# Substitutions in a minibinder against a PadR-family regulator

The target is the transcription regulator PadR N-terminal domain-containing protein from Actinomycetes.

Target sequence: MPRGDVRAAVLLLLNDGPMHGYQLMQAIADRTQGRWQPSPGAIYPTISQLEDEGLLTLLASAGRKLATLTDAGREYVADNSSSWADPFAPFTGEEQTVDLREGLEQLHAAARQVARTGTAAQVEAAGKVLADARRALYLLLAGEASETAGEPAEPEQETNRDETAG

Starting binder: SVSIFRKVYEEGLKMFPDYPELIKKIMEAVKEADEEINELSDEEKKEEVADELAEQLKEQFKEEYDLGESDAEFLLDMAFDLLEKLQ

Predicted complex (target, then binder):
């Protein structure tokens, strides 16, 4: 799954009216039937960056900060949104796949942390965890190939499109 | 309603699964702040007091739980939004 274009999503949602950051997160999730739930670390810095660019303002109201597009922000959306890929499309009507690249990057970071700060026993255990994961991944391909006999959906498919069983 | 509080707890745990006590404490603090705000009769004063209390809670929880700015902002936004819907 590619990273979502949070900037475009925020701008498009605010073009429909003012929202708080939590409401923006809810609107993204609702618009994508829960398939895209950006973190606070994705939403709030994006709001701050857009404010710094002059495209929205933040007004404190009822203990919260309400984001509203400025005139410049509305003009920016009007001038540019037709050239944007729809930020919600990857999450609403298209095949949903797990992003193995992101997962591998997170695993790499975790393994590096164990290597840097772990005991010798922890490092050895981490090595076994990684070997077991590699083996399990190959066993998935063997099971997928066996399960889809008669279909070219076995390992020749580069995506996880074996959802025919679901 | 009660179902809204359960939803807040579940939403918070999705984002902070290792900190159920944090979510409980922030909901309690926001509820107490809301009661304090609702004792005021002047609507403009309510707005001013709400903004001040929200900032104080944000800074308190950032320091107490070593939260980043975005996480603290999210928790307060979520708590106040859901509490507003109870009224």
């Amino acid at each position: 799954m590619p990273r979502g274009d949070v900037r475009a999503a925020v701008l498009l949602l605010l073009n429909d009216g003012p929202m708080h950051g939590y409401q923006l997160m809810q609107a993204i999730a609702d618009r994508t039937q829960g398939r895209w739930q950006p973190s606070p670390g994705a939403i709030y810095p994006t709001i701050s960056q857009l404010e710094d660019e002059g495209l929205l303002t933040l007004l404190a109201s009822a203990g919260r900060k309400l984001a509203t597009l400025t005139d410049a922000g509305r003009e920016y959306v009007a001038d540019n949104s037709s050239s944007w890929a729809d930020p919600f499309a990857p999450f609403t009507g298209e095949e949903q796949t797990v992003d193995l690249r992101e997962g591998l990057e997170q695993l790499h970071a975790a393994a590096r942390q164990v290597a840097r700060t772990g005991t010798a026993a922890q490092v050895e255990a981490a090595g076994k965890v990684l070997a077991d994961a590699r083996r399990a991944l190959y066993l998935l391909l063997a099971g997928e190939a066996s399960e889809t006999a008669g279909e070219p959906a076995e390992p020749e498919q580069e995506t996880n499109r074996d959802e025919t069983a679901g | 309603s009660v179902s809204i509080f359960r939803k807040v707890y579940e939403e918070g745990l999705k984002m902070f699964p290792d900190y159920p006590e944090l979510i409980k404490k922030i909901m309690e603090a926001v509820k107490e702040a809301d009661e304090e705000i609702n004792e005021l009769s002047d609507e403009e004063k309510k707005e001013e007091v709400a903004d001040e209390l929200a900032e104080q809670l944000k800074e308190q929880f950032k320091e107490e739980y070593d939260l980043g700015e975005s996480d603290a902002e999210f928790l307060l936004d979520m708590a106040f939004d859901l509490l507003e819907k109870l009224q």

All structures and binding effects described here are computed, not measured.

Round 1. Binder Ala54, which touches target Gly63, changes to Ser, and Met78, which rests against target Tyr22, to Arg. Predicted binding is weaker than for the starting design, which remains the running best. No reliable placement emerges; a charged side chain may suit the tyrosine contact less well than methionine.

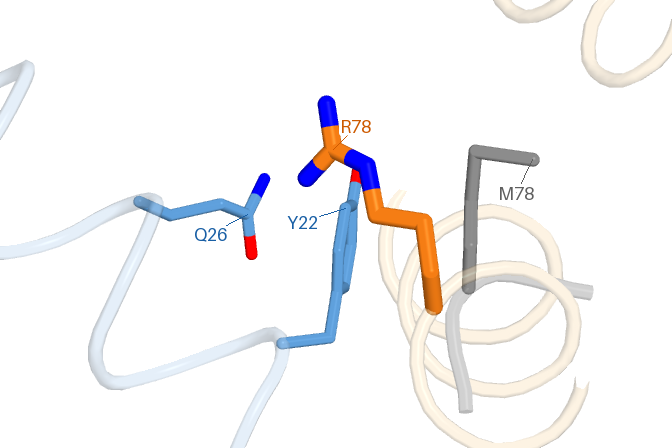
Met78 to Arg near target Tyr22 and Gln26, with the old side chain gray, the new one orange and target residues blue. Dashes in these pictures mark polar contacts in a single prediction; the text counts only contacts that most of the models share.

Round 2. Binder helix 4 takes Ser70 to Asp, Glu73 to Lys, Phe74 to Leu and Met78 to Ser. Together the original residues cover target Tyr22, Met25, Pro40 and Tyr44. The modelled interaction gets much weaker, and its geometry is uncertain. Shrinking two hydrophobic side chains probably removes important packing, although the four effects cannot be separated.

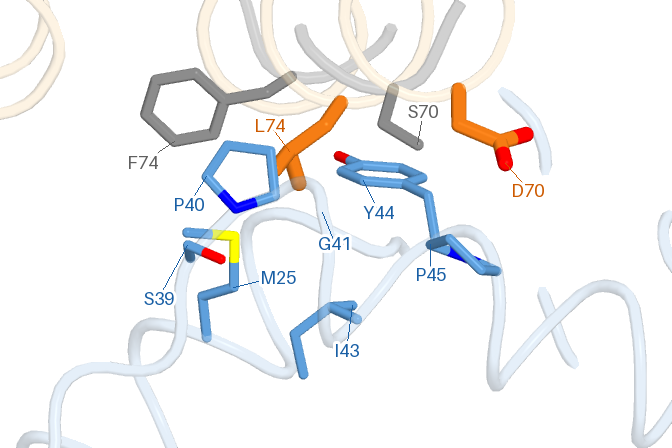
Phe74 to Leu and Ser70 to Asp near target Met25, Pro40 and Tyr44.

Round 3. Asp42 to Ser alters a binder loop with no lasting target contact, while Asp81 to Glu lengthens a residue that touches target Tyr22 and forms a salt bridge with Arg64. The pair is predicted to be tolerated, without displacing the running best. Glu81 keeps both contacts and adds a hydrogen bond to target Gln23, suggesting that either acid fits.

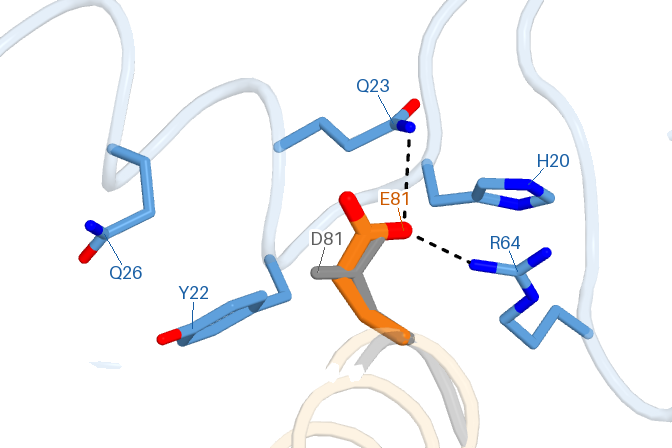
Asp81 to Glu near target Tyr22, Gln23 and Arg64.

Round 4. The substitutions are Asp77 to Ser and Glu84 to Tyr. Asp77 touches target Tyr22 and hydrogen-bonds to Tyr44; Glu84 pairs with target Arg64. The variant is a far poorer predicted binder, with no dependable pose. Losing both carboxylates plausibly removes the polar anchors of helix 4.

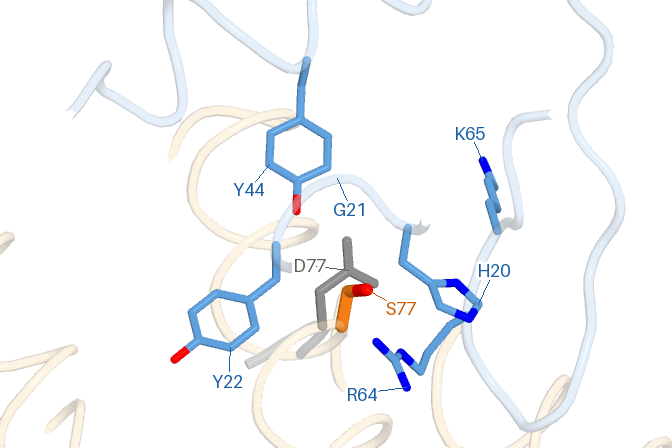
Asp77 to Ser near target Tyr22, Tyr44 and Arg64.

Round 5. Ala54 to Gln enlarges the residue facing target Gly63, and Asp77 to Gln replaces the hydrogen-bond partner of target Tyr44. Predicted binding is much weaker, and the complex is poorly defined. Glutamine can still form hydrogen bonds, but may have the wrong length or charge at 77, or be too large at 54.

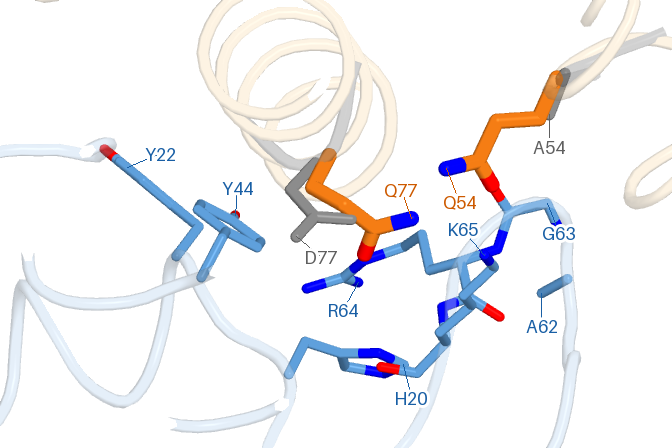
Asp77 to Gln and Ala54 to Gln near target Tyr44 and Gly63.

Round 6. Glu39 to Lys in helix 2 and Lys45 to Ala in helix 3 replace binder residues that make no persistent target contact. The modelled interaction gets stronger, and this design becomes the running best. Neither new residue engages the target, so direct contacts do not explain the gain.

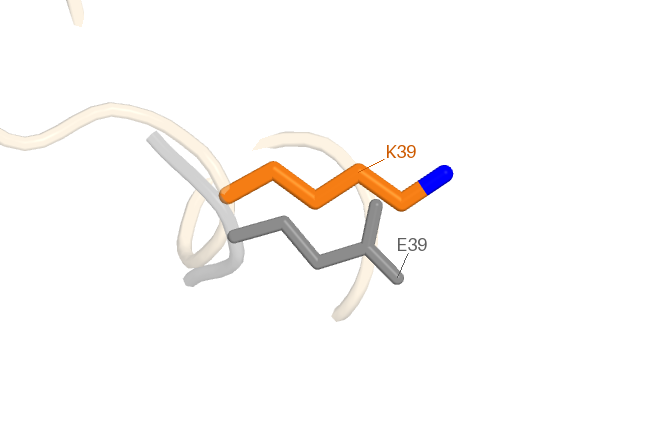
Glu39 to Lys, with no target residue close enough to draw.

Round 7. Asp71 to Glu accompanies Asp77 to Ser. In the running best, Asp71 grazes target Pro40, while Asp77 hydrogen-bonds to target Tyr44 and the Gly21 backbone. The combination is predicted to be severely damaging and leaves the binder's position unresolved. As in round 4, serine may be unable to replace the carboxylate's bonds.

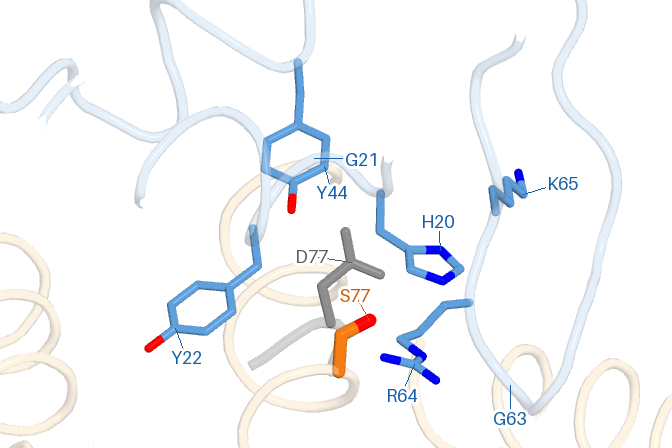
Asp77 to Ser near target Gly21, Tyr22 and Tyr44.

Round 8. Ser70 to Arg, against target Pro40 and Tyr44, is combined with Asp81 to Glu, beside target Tyr22 and Arg64. Predicted binding is far weaker, with no trustworthy arrangement. Because Glu81 is tolerated in round 3, the likelier cause is Arg70, which may not fit the space that serine occupies.

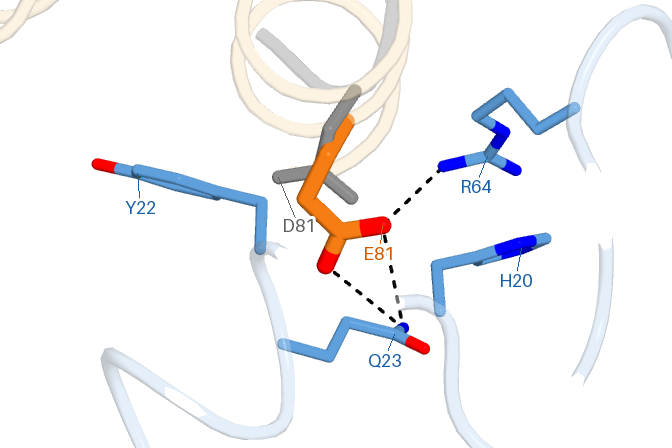
Asp81 to Glu near target Tyr22, Gln23 and Arg64.

Round 9. This round makes Glu47 to Leu, Glu73 to Trp, Asp77 to Gln and Glu84 to Asp. The old residues contact the target at the Ala62 backbone, Tyr44, Gly21 and Tyr44, and Arg64, respectively. The result is a much poorer predicted binder that cannot be placed reliably. The loss of Asp77 is again suspect, though any of the four may contribute.

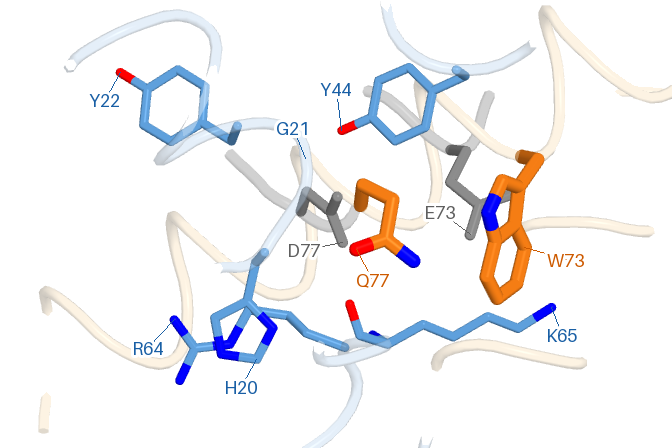
Asp77 to Gln and Glu73 to Trp near target Gly21, Tyr22 and Tyr44.

Round 10. Asp51 to Glu extends a residue that touches target Ala60 and hydrogen-bonds to the backbone of Ala62 and Gly63. Asp77 to Gln again alters the partner of target Gly21 and Tyr44. The modelled interaction gets much weaker, without a settled pose. Both new side chains are one carbon longer, which could misalign their hydrogen bonds.

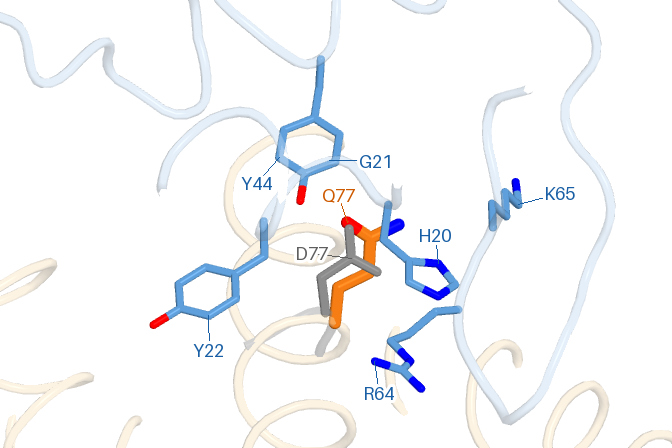
Asp77 to Gln near target Gly21, Tyr22 and Tyr44.

Round 11. Glu47, hydrogen-bonded to the target Ala62 backbone, changes to Tyr, and Met78, against target Tyr22, to Val. These substitutions are predicted to be highly damaging, and the docking is uncertain. Short, branched valine may reach the tyrosine poorly and also favors helices less than methionine does.

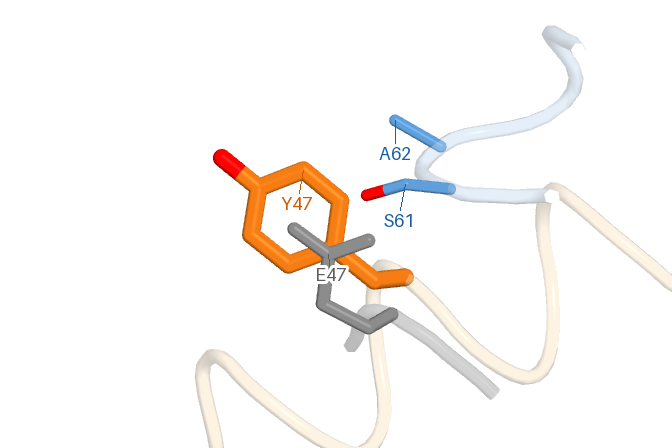
Glu47 to Tyr near target Ser61 and Ala62.

Round 12. Asp71 to Trp and Met78 to Phe put aromatic rings at positions that brush target Pro40 and contact target Tyr22, respectively. Predicted binding is weaker. Each ring meets that same partner, but the binder shifts: Ser70 loses target Tyr44, while Glu47 gains a hydrogen bond to target Ser61. The rigid rings may prevent helix 4 from seating as before.

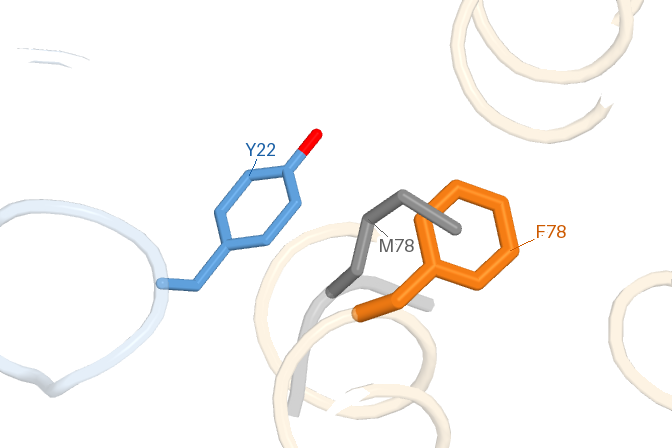
Met78 to Phe beside target Tyr22.

Round 13. Glu10 to Asn changes a helix 1 residue without a regular target contact, and Ala50 to Met enlarges one lying against target Ala62. The variant is a better predicted binder and is carried forward. Met50 only skims Ala62, and binder Glu47, Asp51 and Ala54 lose contacts with target Ala62 or Gly63. Binder Phe80 and Leu76 now cover those two residues, and Glu11 hydrogen-bonds to target Tyr22. This transfer of contacts from helix 3 to helix 4 may underlie the gain.

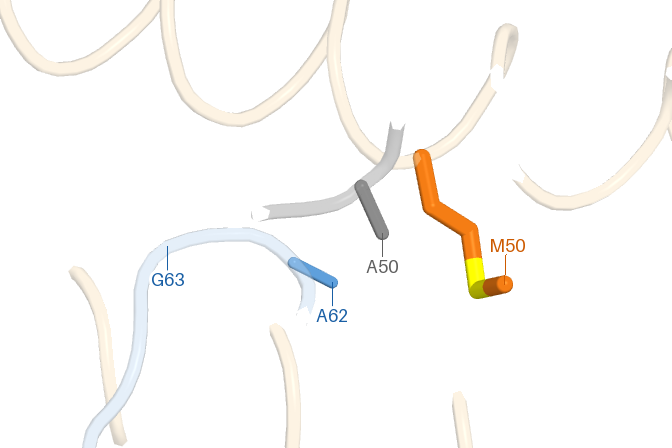
Ala50 to Met near target Ala62 and Gly63.

Round 14. Met15, in light contact with target Met25 and Pro38, changes to Tyr, as does Asp81, which here touches only target Tyr22. The modelled interaction gets weaker. Tyr15 lies against target Met25 and Tyr81 against Tyr22, but the pose moves and Leu76 leaves target Gly63. Added bulk may be responsible, and renewed helix 3 contacts apparently do not compensate.

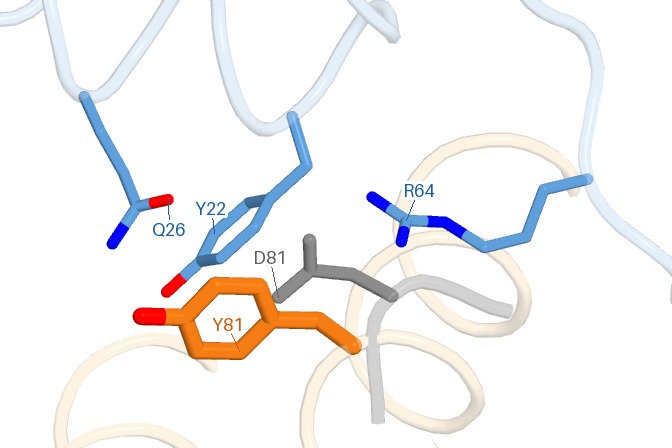
Asp81 to Tyr near target Tyr22, Gln26 and Arg64.

Round 15. Phe5 to Lys replaces a residue with no stable target contact, and Ser70 to Ala removes a hydroxyl next to target Pro40 and Tyr44. The pair is predicted to be strongly damaging. Ala70 keeps both neighbors, but Leu76 and Phe80 lose target Gly63 and Ala62, and binder Lys58 approaches the like-charged target Lys65. The hydroxyl may matter, or Phe5 may support the binder's own fold.

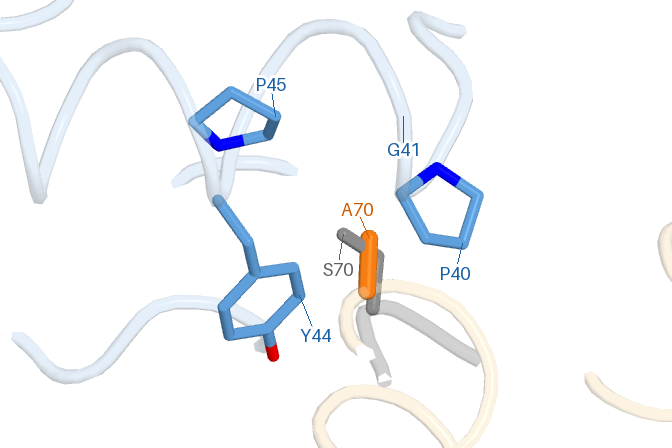
Ser70 to Ala near target Pro40 and Tyr44.

Round 16. Ile4 to Ala, Glu36 to Ile and Glu47 to Val affect residues not currently engaging the target, while Leu76 to Phe alters the contact with target Gly63. This is a poorer predicted binder. The binder shifts and Val47 meets target Ser61, but Phe76 makes no lasting contact and Phe80 loses target Ala62. Reduced helix 4 packing is a plausible cause.

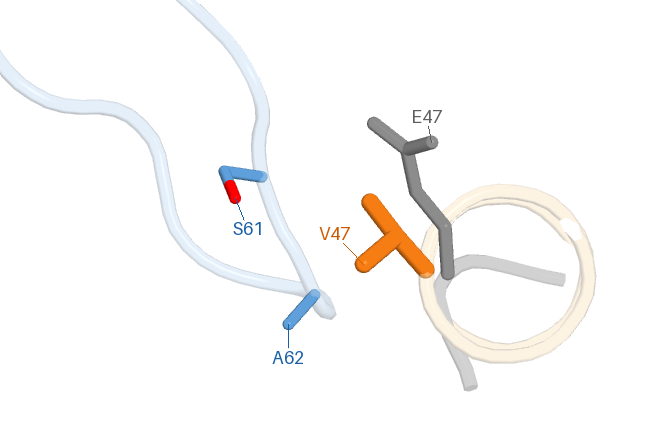
Glu47 to Val near target Ser61 and Ala62.

Round 17. Asp77 to Gly removes a side chain now hydrogen-bonded to target Tyr44 and the backbone of Gly21 and Tyr22. Glu84 to Phe replaces the salt-bridge partner of target Arg64. Predicted binding is much weaker, with no credible pose. Neither replacement can supply those side-chain bonds, and glycine may also loosen the helix.

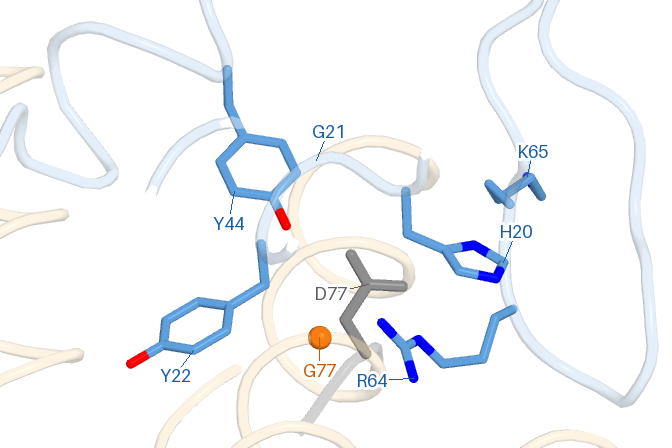
Asp77 to Gly near target Gly21, Tyr22 and Tyr44.

Round 18. The substitutions are Lys7 to Ile, Phe16 to Leu, Glu47 to Val and Glu52 to Lys. Of the old residues, only Phe16 reaches the target, grazing Pro40. The modelled interaction gets stronger, giving a new running best. Ile7 meets target Leu141, while the other three make no sustained contact. In the shifted pose, Ile4 lies against target Tyr138 and the Lys85 backbone hydrogen-bonds to target Arg134. This additional hydrophobic patch probably helps, although no substitution is isolated.

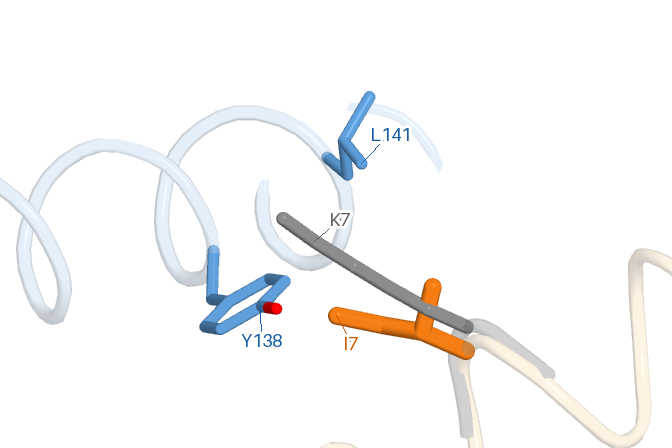
Lys7 to Ile near target Tyr138 and Leu141.

The round 18 design is the best overall. It carries the substitutions of rounds 6, 13 and 18, has a confidently modelled interface, and is a far better predicted binder than the start.

Final binder: SVSIFRIVYNEGLKMLPDYPELIKKIMEAVKEADEEINKLSDEEAKVEVMDKLAEQLKEQFKEEYDLGESDAEFLLDMAFDLLEKLQ

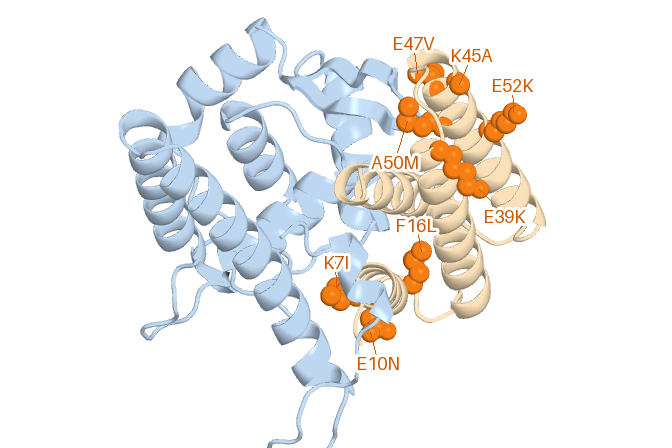
The final complex, with the target pale blue, the binder pale orange and side chains that differ from the start as orange spheres.

The predictions favor an interface carried by binder helix 4. Aromatic Phe74 covers target Tyr22, Met25, Pro40 and Tyr44, flanked by small, polar Ser70, by Glu73 against Tyr44 and by flexible, hydrophobic Met78 against Tyr22. Asp77 supplies a short carboxylate that bonds to target Tyr44, Arg64 and the Gly21 and Tyr22 backbone. Glu84 also pairs with target Arg64, and either acid appears acceptable at 81. Hydrophobic Leu76 and Phe80 cover target Gly63 and Ala62.

On helix 1, the predictions favor aliphatic residues at 4 and 7 against target Tyr138 and Leu141, with Glu11 bonding to target Tyr22 and Met15 touching target Met25 and Gln37. Direct helix 3 contacts appear dispensable.

The predictions disfavor replacing Ser70, Asp77 or Met78, and adding aromatic bulk along helix 4. Every such variant is a poorer predicted binder, although each carries other substitutions too, so these preferences remain inferences.